# Mutating an antibody against a bacterial ferredoxin domain

The target is a (2Fe-2S) ferredoxin domain-containing protein from *Paenibacillus pinisoli*.

Target sequence: MMDSLEKHVFICDGICCVKKGDAHEVIAAFREELKATGMAAKIKVSEVRCMSRCADAGSMVVYPEGVWYQGVSTDDVREIVQQHFIEDRPVQERVAYSLSEEGKFVRSPLFPSDETIV

Starting antibody Fv, with VH and VL each numbered sequentially: VH: QVQLQQSGAEVKKPGESLKISCKGSGYDITKYSIGWVRQMPGKGLEWMGIINMKRLYARYSPSFQGQVTISADKSISTAYMQWSSLKASDTAMYYCARDDPSRRQDDGYTVPWDFDIWGQGTMVTVSS VL: DIQMTQSPSTLSASVGDRVTITCRASQSIGNYLAWYQQKPGKAPKLLIYQASTLESGVPSRFSGSESGTEFTLTISSLQPDDFATYYCQQTLKLPLTFGQGTKLEIK

This is the structural model for those sequences.
Amino acid sequence: MMDSLEKHVFICDGICCVKKGDAHEVIAAFREELKATGMAAKIKVSEVRCMSRCADAGSMVVYPEGVWYQGVSTDDVREIVQQHFIEDRPVQERVAYSLSEEGKFVRSPLFPSDETIV
Amino acid sequence: QVQLQQSGAEVKKPGESLKISCKGSGYDITKYSIGWVRQMPGKGLEWMGIINMKRLYARYSPSFQGQVTISADKSISTAYMQWSSLKASDTAMYYCARDDPSRRQDDGYTVPWDFDIWGQGTMVTVSS
Amino acid sequence: DIQMTQSPSTLSASVGDRVTITCRASQSIGNYLAWYQQKPGKAPKLLIYQASTLESGVPSRFSGSESGTEFTLTISSLQPDDFATYYCQQTLKLPLTFGQGTKLEIK
Repeated sequence: MMDSLEKHVFICDGICCVKKGDAHEVIAAFREELKATGMAAKIKVSEVRCMSRCADAGSMVVYPEGVWYQGVSTDDVREIVQQHFIEDRPVQERVAYSLSEEGKFVRSPLFPSDETIV
Repeated sequence: QVQLQQSGAEVKKPGESLKISCKGSGYDITKYSIGWVRQMPGKGLEWMGIINMKRLYARYSPSFQGQVTISADKSISTAYMQWSSLKASDTAMYYCARDDPSRRQDDGYTVPWDFDIWGQGTMVTVSS
Repeated sequence: DIQMTQSPSTLSASVGDRVTITCRASQSIGNYLAWYQQKPGKAPKLLIYQASTLESGVPSRFSGSESGTEFTLTISSLQPDDFATYYCQQTLKLPLTFGQGTKLEIK
């Protein structure tokens, strides 16, 4: 039921995320962990082909807070579910961008744009 | 006034159990996390674990996993730390501290793990 | 796990001195660092969060800065009330870790 949802998660399953990351395994691990923790009714997972962040391979977006994750692997799944989805505290070491109160996306201080300029 | 009030000092013998408390007042404790920090005599600060007071999920430092139990009772705004069998090496000051998981920074960044309010500490002495 | 290495272990100084305490992270932590002050027999008190933001009620003679994985707490003109032990803490991820502490003593 949509009215019971607390978060909506969009996980890339496009070619870059499958080839550079294990996107299908990551998605399966999220669905398994959501079941195991009793969160499956509260967290909707949608698979999407491409979010135009191929350099971020393993990309994932969380609504409503506007957190964009990068480099998500199966090793991260348990921590993201427990810390972010259950405890409402994003896993900052995987965050590429987050939405500010002013409505702007702000780059993580862990990954300054100077170090990732392409 | 926002404060954390801890239970009083304890003098125990090895092998005894102990449960110490941390009661929040002046705010809705169920919207915050409560961390526990050990300070052995003359030593630095060691993070032991943290409990999310909304969901009652506890996380432990690997150094303390299995050695203590962190729990809470929402109805009385209180977090607990418990030992089933104390050792002399458990002699230390134990602090509880508040962490706000909903805190936002001016730059729009989420939630560092920092402790803005601390309890007064509970001294635990374990001796033969 | 992120290790925090704090230096010096002990610092002797006089009232009015400018003092600097350094903390180094074993990996990049962005600005996710806090500084605490602890007086003997008292709980720690948050001074600075996000590496450089002063907590409410903290005197402006305290400041924090960062360069890469090096973090600095500076007291511009030392006052009698500032003799204490100072700790840094990385605030990025669990397990949370503190520096070993710097005891600031009267000379």

Nothing here is measured in the lab: every structure and every effect on binding is a model's prediction.

## Mutant 1: VL Y32S

Q: Quick sanity check on VL Y32S: gain, loss, or wash?

A: A large predicted loss against the starting design, our first reference. VL Y32, in CDR-L1, rests against target Q92, P109 and L110. With serine, the model cannot place the antibody reliably. A side chain this small probably fails to cover the surface that the ring does.

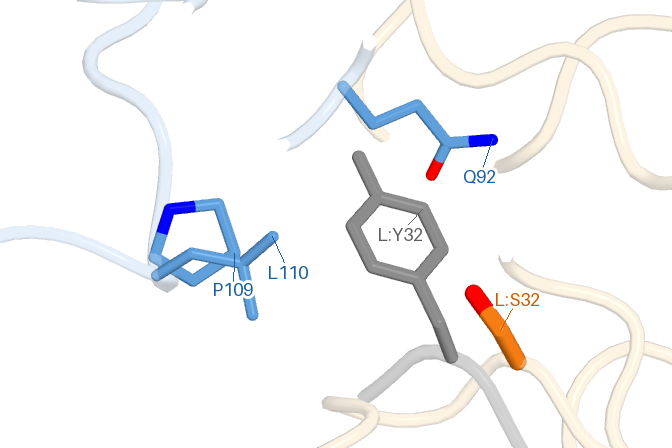
VL Y32S beside target Q92, P109 and L110, with the old side chain in gray, the new one in orange and target residues in blue. Dashes in these pictures mark polar contacts in a single prediction; the text follows the consensus of the predictions, so the two can differ.

## Mutant 2: VH R59K and VL N31T

Q: Is this binder improved by VH R59K plus VL N31T?

A: It appears not; predicted binding worsens. In the reference, VH R59 in CDR-H2 forms salt bridges with target E79 and E87, while VL N31 in CDR-L1 touches target P109. The mutant has no trustworthy pose, so contacts cannot explain the loss or assign it to either mutation.

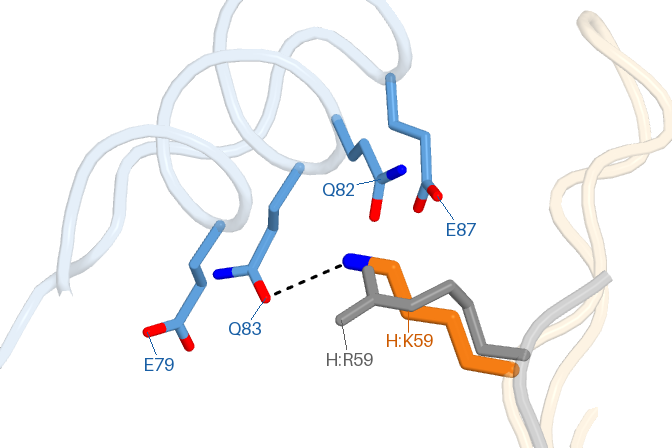
VH R59K near target E79, Q82, Q83 and E87.

## Mutant 3: VH Y109L and VL L92V

Q: What happens to binding if we go with VH Y109L and VL L92V?

A: It is predicted to get weaker. In CDR-H3, VH Y109 only grazes target S98, whereas leucine settles against S98 and P109. In CDR-L3, however, shortening VL L92 to valine gives up target E93 and L110, leaving only Q92. VH V111 also loses its backbone hydrogen bond to target Q92. These losses may outweigh the new contacts.

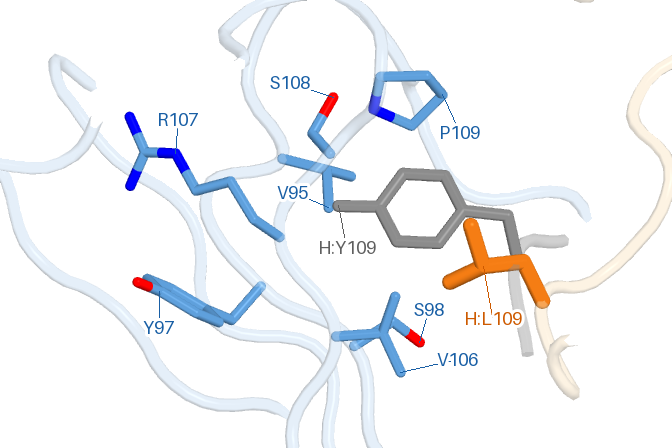
VH Y109L among target residues including S98, V106 and P109.

## Mutant 4: VH R59Y and VH D100E

Q: What happens to binding in the variant with VH R59Y and VH D100E?

A: The prediction is that it falls sharply. Tyrosine lacks the charge that pairs VH R59 with target E79 and E87, a plausible cause. VH D100, in CDR-H3, has no lasting target contact but could influence the loop's shape. No dependable pose emerges to support either idea.

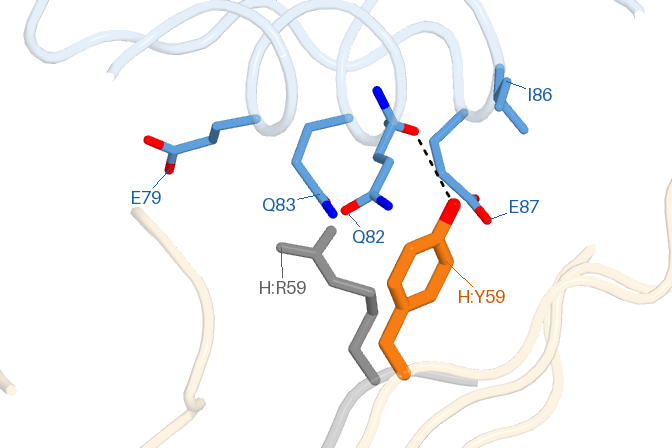
VH R59Y near target E79, Q82, Q83, I86 and E87.

## Mutant 5: VH T110L and VL L92M

Q: With VH T110L and VL L92M, is binding to the target tightened or loosened?

A: Seemingly neither, in the model, so the reference stands. VH T110L drops a CDR-H3 contact with target P90, but neighboring VH V111 picks it up. VL M92 keeps target Q92 and L110 while losing E93, and VL Y32 gains a hydrogen bond to target Q92. The trades appear to cancel.

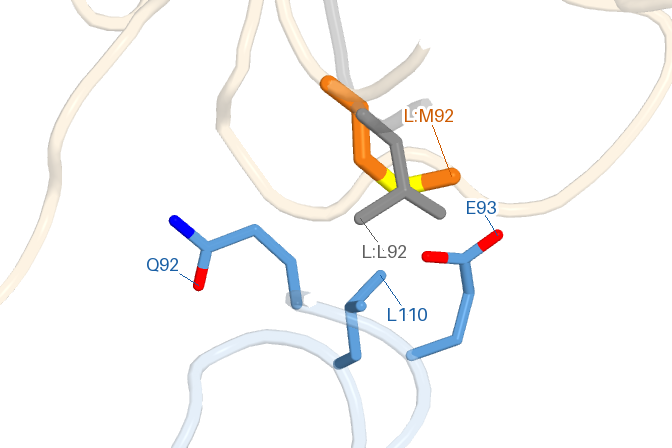
VL L92M beside target Q92, E93 and L110.

## Mutant 6: VH V111T

Q: Quick check on VH V111T: gain, loss, or wash?

A: A predicted gain, and this mutant becomes the reference. Threonine resembles valine in shape, and it preserves this CDR-H3 position's backbone hydrogen bonds to target R89 and Q92, plus the packing against R89. Its hydroxyl may better suit those polar neighbors.

The contacts that change lie elsewhere. VH N52 gains a hydrogen bond to the backbone of target E87, and the VH Y109 backbone gains one to target S98. Less favorably, VH D106 approaches the similarly charged target E102.

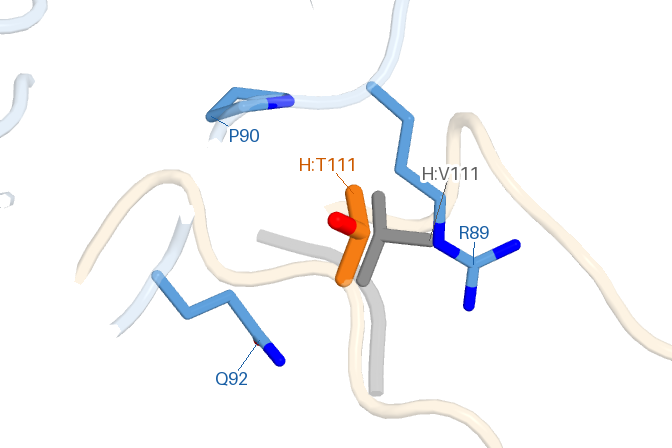
VH V111T beside target R89, P90 and Q92.

## Mutant 7: VH S33Y and VL Y32F

Q: Is this binder improved by VH S33Y plus VL Y32F?

A: It appears so in the prediction, and both mutations join the reference. VH S33, in CDR-H1, makes no consistent contact, but tyrosine reaches far enough to hydrogen-bond with target E87 and lie against E87 and R89. VL F32 retains the packing against target Q92 and P109, suggesting that the ring matters more there than the hydroxyl.

Among other shifts, VH R59 gains a hydrogen bond to target Q83 and VH R55 loses its salt bridge with target E6. The new tyrosine is a tempting explanation, but neither mutation is tested alone.

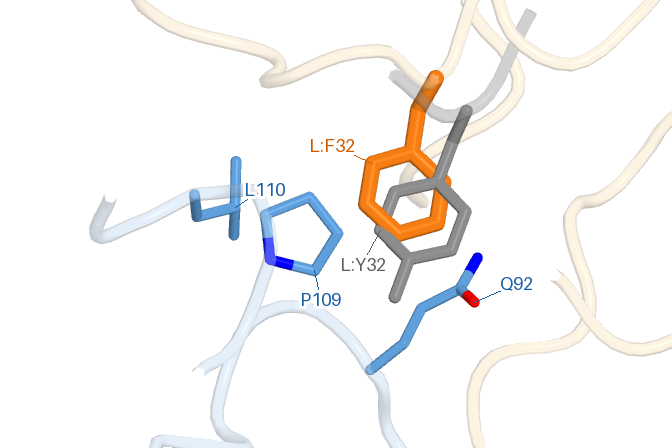
VL Y32F beside target Q92, P109 and L110.

## Mutant 8: VH W113Y and VL I29T

Q: What happens to binding if we go with VH W113Y and VL I29T?

A: Predicted binding gets much weaker. VH W113, in CDR-H3, lays its broad indole against target Q83 and R89. Tyrosine keeps the R89 contact but meets Q83 through a hydrogen bond instead, and VH N52 and VH Y57 lose their packing against target E87 and Q82, respectively.

VL position 29 only brushes target L110 with either side chain. The smaller ring may be the problem, although VL I29T could also unsettle CDR-L1 from within.

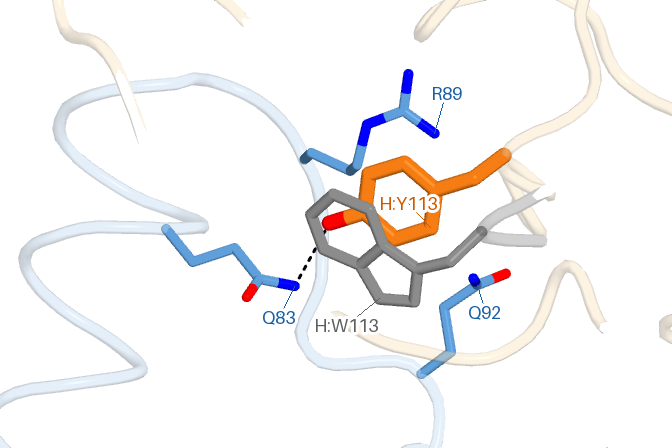
VH W113Y near target Q83, R89 and Q92.

## Mutant 9: VH R59K and VH P101I

Q: What happens to binding in the variant with VH R59K and VH P101I?

A: It is expected to stay put, and neither mutation is kept. VH K59 holds the salt bridge with target E87 but lets go of Q83. In CDR-H3, VH I101 leans on target R89 as the proline does. Lysine is therefore tolerable in this setting, perhaps because the charge pair survives, which cautions against blaming it alone for mutant 2.

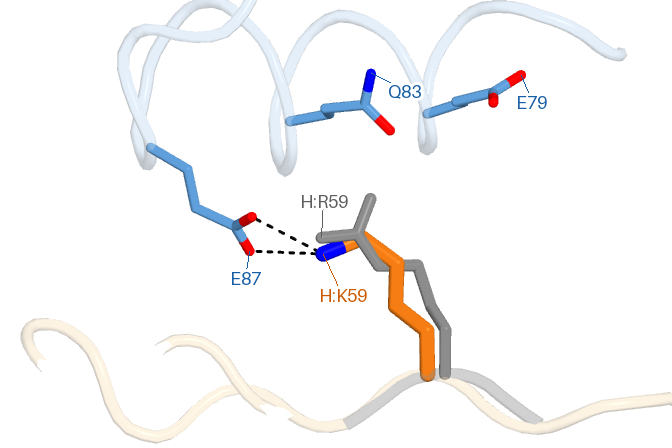
VH R59K near target E79, Q83 and E87.

## Mutant 10: VH Y33S and VH T111Y

Q: With VH Y33S and VH T111Y, is binding tightened or loosened?

A: Loosened, by the look of the prediction. Returning VH position 33 to serine removes its contacts with target E87 and R89. The bulky VH Y111 reaches target P90, but loses threonine's side-chain hydrogen bond to target R89 and the backbone bond to Q92. Both mutations thin the contacts around target R89, so either could contribute.

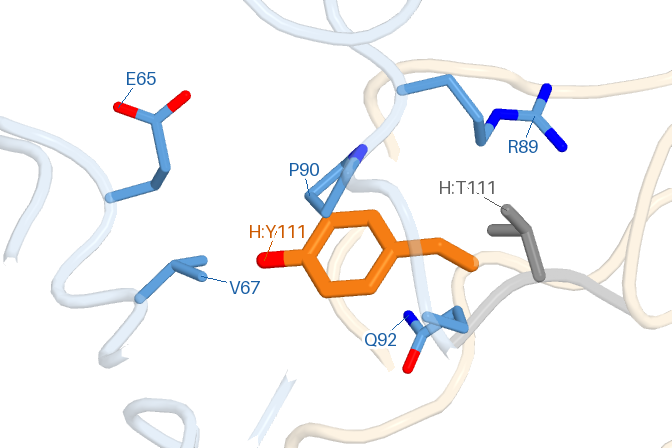
VH T111Y among target E65, V67, R89, P90 and Q92.

## Mutant 11: VH R103E and VH D107S

Q: Quick sanity check on VH R103E with VH D107S: gain, loss, or wash?

A: A computed gain, so both CDR-H3 mutations enter the reference. The contacts do not explain it. VH position 103 has no stable target contact before or after. VH D107 sits against target V106, while serine merely skims target S98, S100 and V106. VH R59 even loses its hydrogen bond to target Q83.

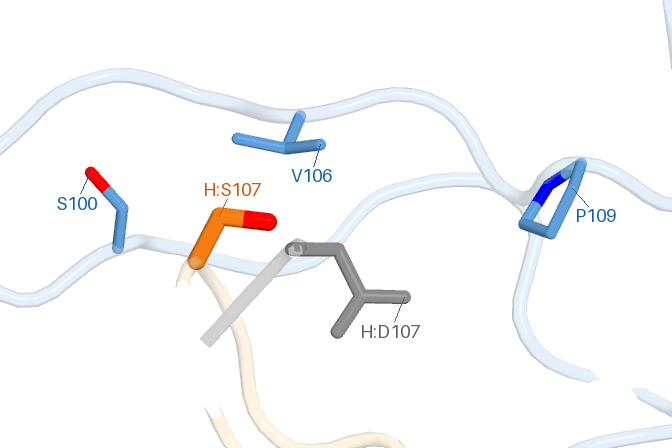
VH D107S near target S100, V106 and P109.

## Mutant 12: VH Y33S and VH R55H

Q: Is this binder improved by VH Y33S plus VH R55H?

A: It appears not; modelled binding worsens. VH R55, in CDR-H2, hydrogen-bonds to the backbone of target I86 and lies along I86 and E87, which the shorter histidine scarcely reaches. VH S33 again loses target E87 and R89, and VH T111 drops hydrogen bonds to target R89 and Q92. New salt bridges elsewhere apparently cannot compensate. Both mutants that remove VH Y33 fare worse, though each carries a second mutation.

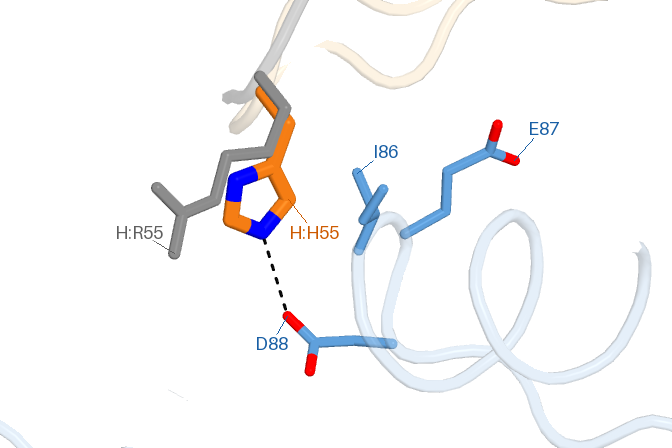
VH R55H near target I86, E87 and D88, with the old binder overlaid on the new pose.

## Mutant 13: VH Y57F

Q: What happens to binding if we go with VH Y57F?

A: Nothing really; the prediction is roughly unchanged, and the reference keeps tyrosine. Either ring at this CDR-H2 position rests against target Q82, so the hydroxyl seems dispensable.

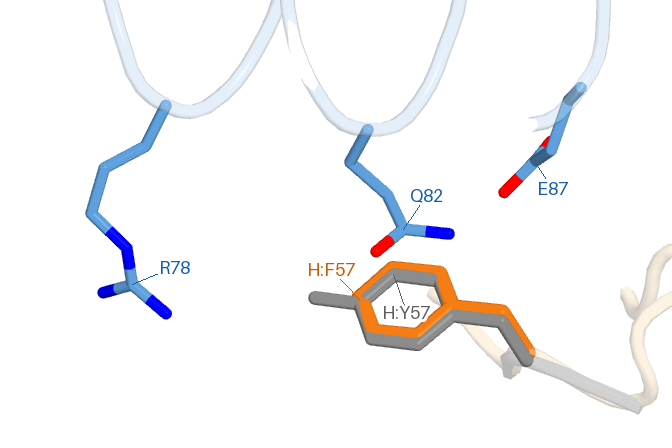
VH Y57F near target R78, Q82 and E87.

## Mutant 14: VL K93L

Q: What happens to binding in the VL K93L variant?

A: It is predicted to drop a long way. VL K93, in CDR-L3, lies against target E93, and leucine keeps that contact while adding target L110. But leucine removes a positive charge beside an acidic residue, which may matter even though the reference shows no salt bridge there. Elsewhere, VL T91 loses its backbone hydrogen bond to target Q92, and VH Y109 loses its packing against target V67 and P90.

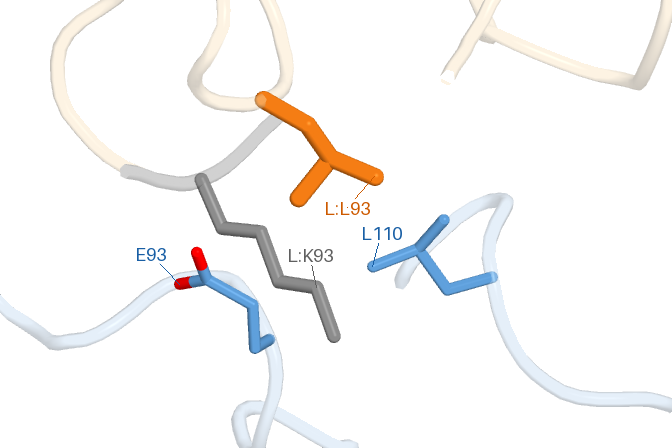
VL K93L beside target E93 and L110.

## What this target wants from a binder

The best design is mutant 11, predicted to bind far better than the start. It carries VH S33Y, R103E, D107S and V111T, plus VL Y32F.

Final sequence: VH: QVQLQQSGAEVKKPGESLKISCKGSGYDITKYYIGWVRQMPGKGLEWMGIINMKRLYARYSPSFQGQVTISADKSISTAYMQWSSLKASDTAMYYCARDDPSERQDSGYTTPWDFDIWGQGTMVTVSS VL: DIQMTQSPSTLSASVGDRVTITCRASQSIGNFLAWYQQKPGKAPKLLIYQASTLESGVPSRFSGSESGTEFTLTISSLQPDDFATYYCQQTLKLPLTFGQGTKLEIK

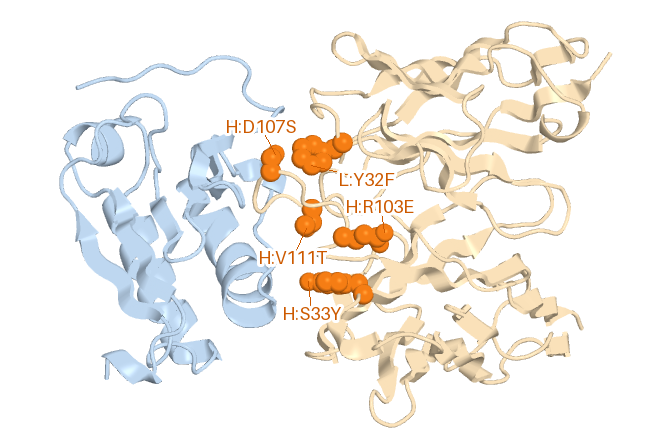
The final complex, with the target in pale blue, the binder in pale orange and side chains that differ from the start as orange spheres.

The predictions favor a binder that surrounds target E87, R89 and Q92. For target E87, that means a positive charge at VH 59 and a tyrosine at VH 33, with the long VH R55 reaching the adjacent backbone. Target R89 takes a salt bridge from VH D99, packing from VH Y33, P101 and W113, and hydrogen bonds from VH T111 and the VH P112 backbone. The small, polar threonine at VH 111 is the only gain traced to a single mutation.

Around target Q92, E93, P109 and L110, the predictions favor an aromatic ring at VL 32, a leucine-sized hydrophobic side chain at VL 92 and lysine at VL 93. Phenylalanine appears sufficient at VL 32, as it does at VH 57 against target Q82.

The clearest things to avoid are serine at VL 32 and leucine at VL 93. With less certainty, because the mutations come in pairs, the predictions also discourage removing the charge at VH 59, adding bulk at VH 111, or shrinking VH Y33, VH R55, VH W113 or VL L92.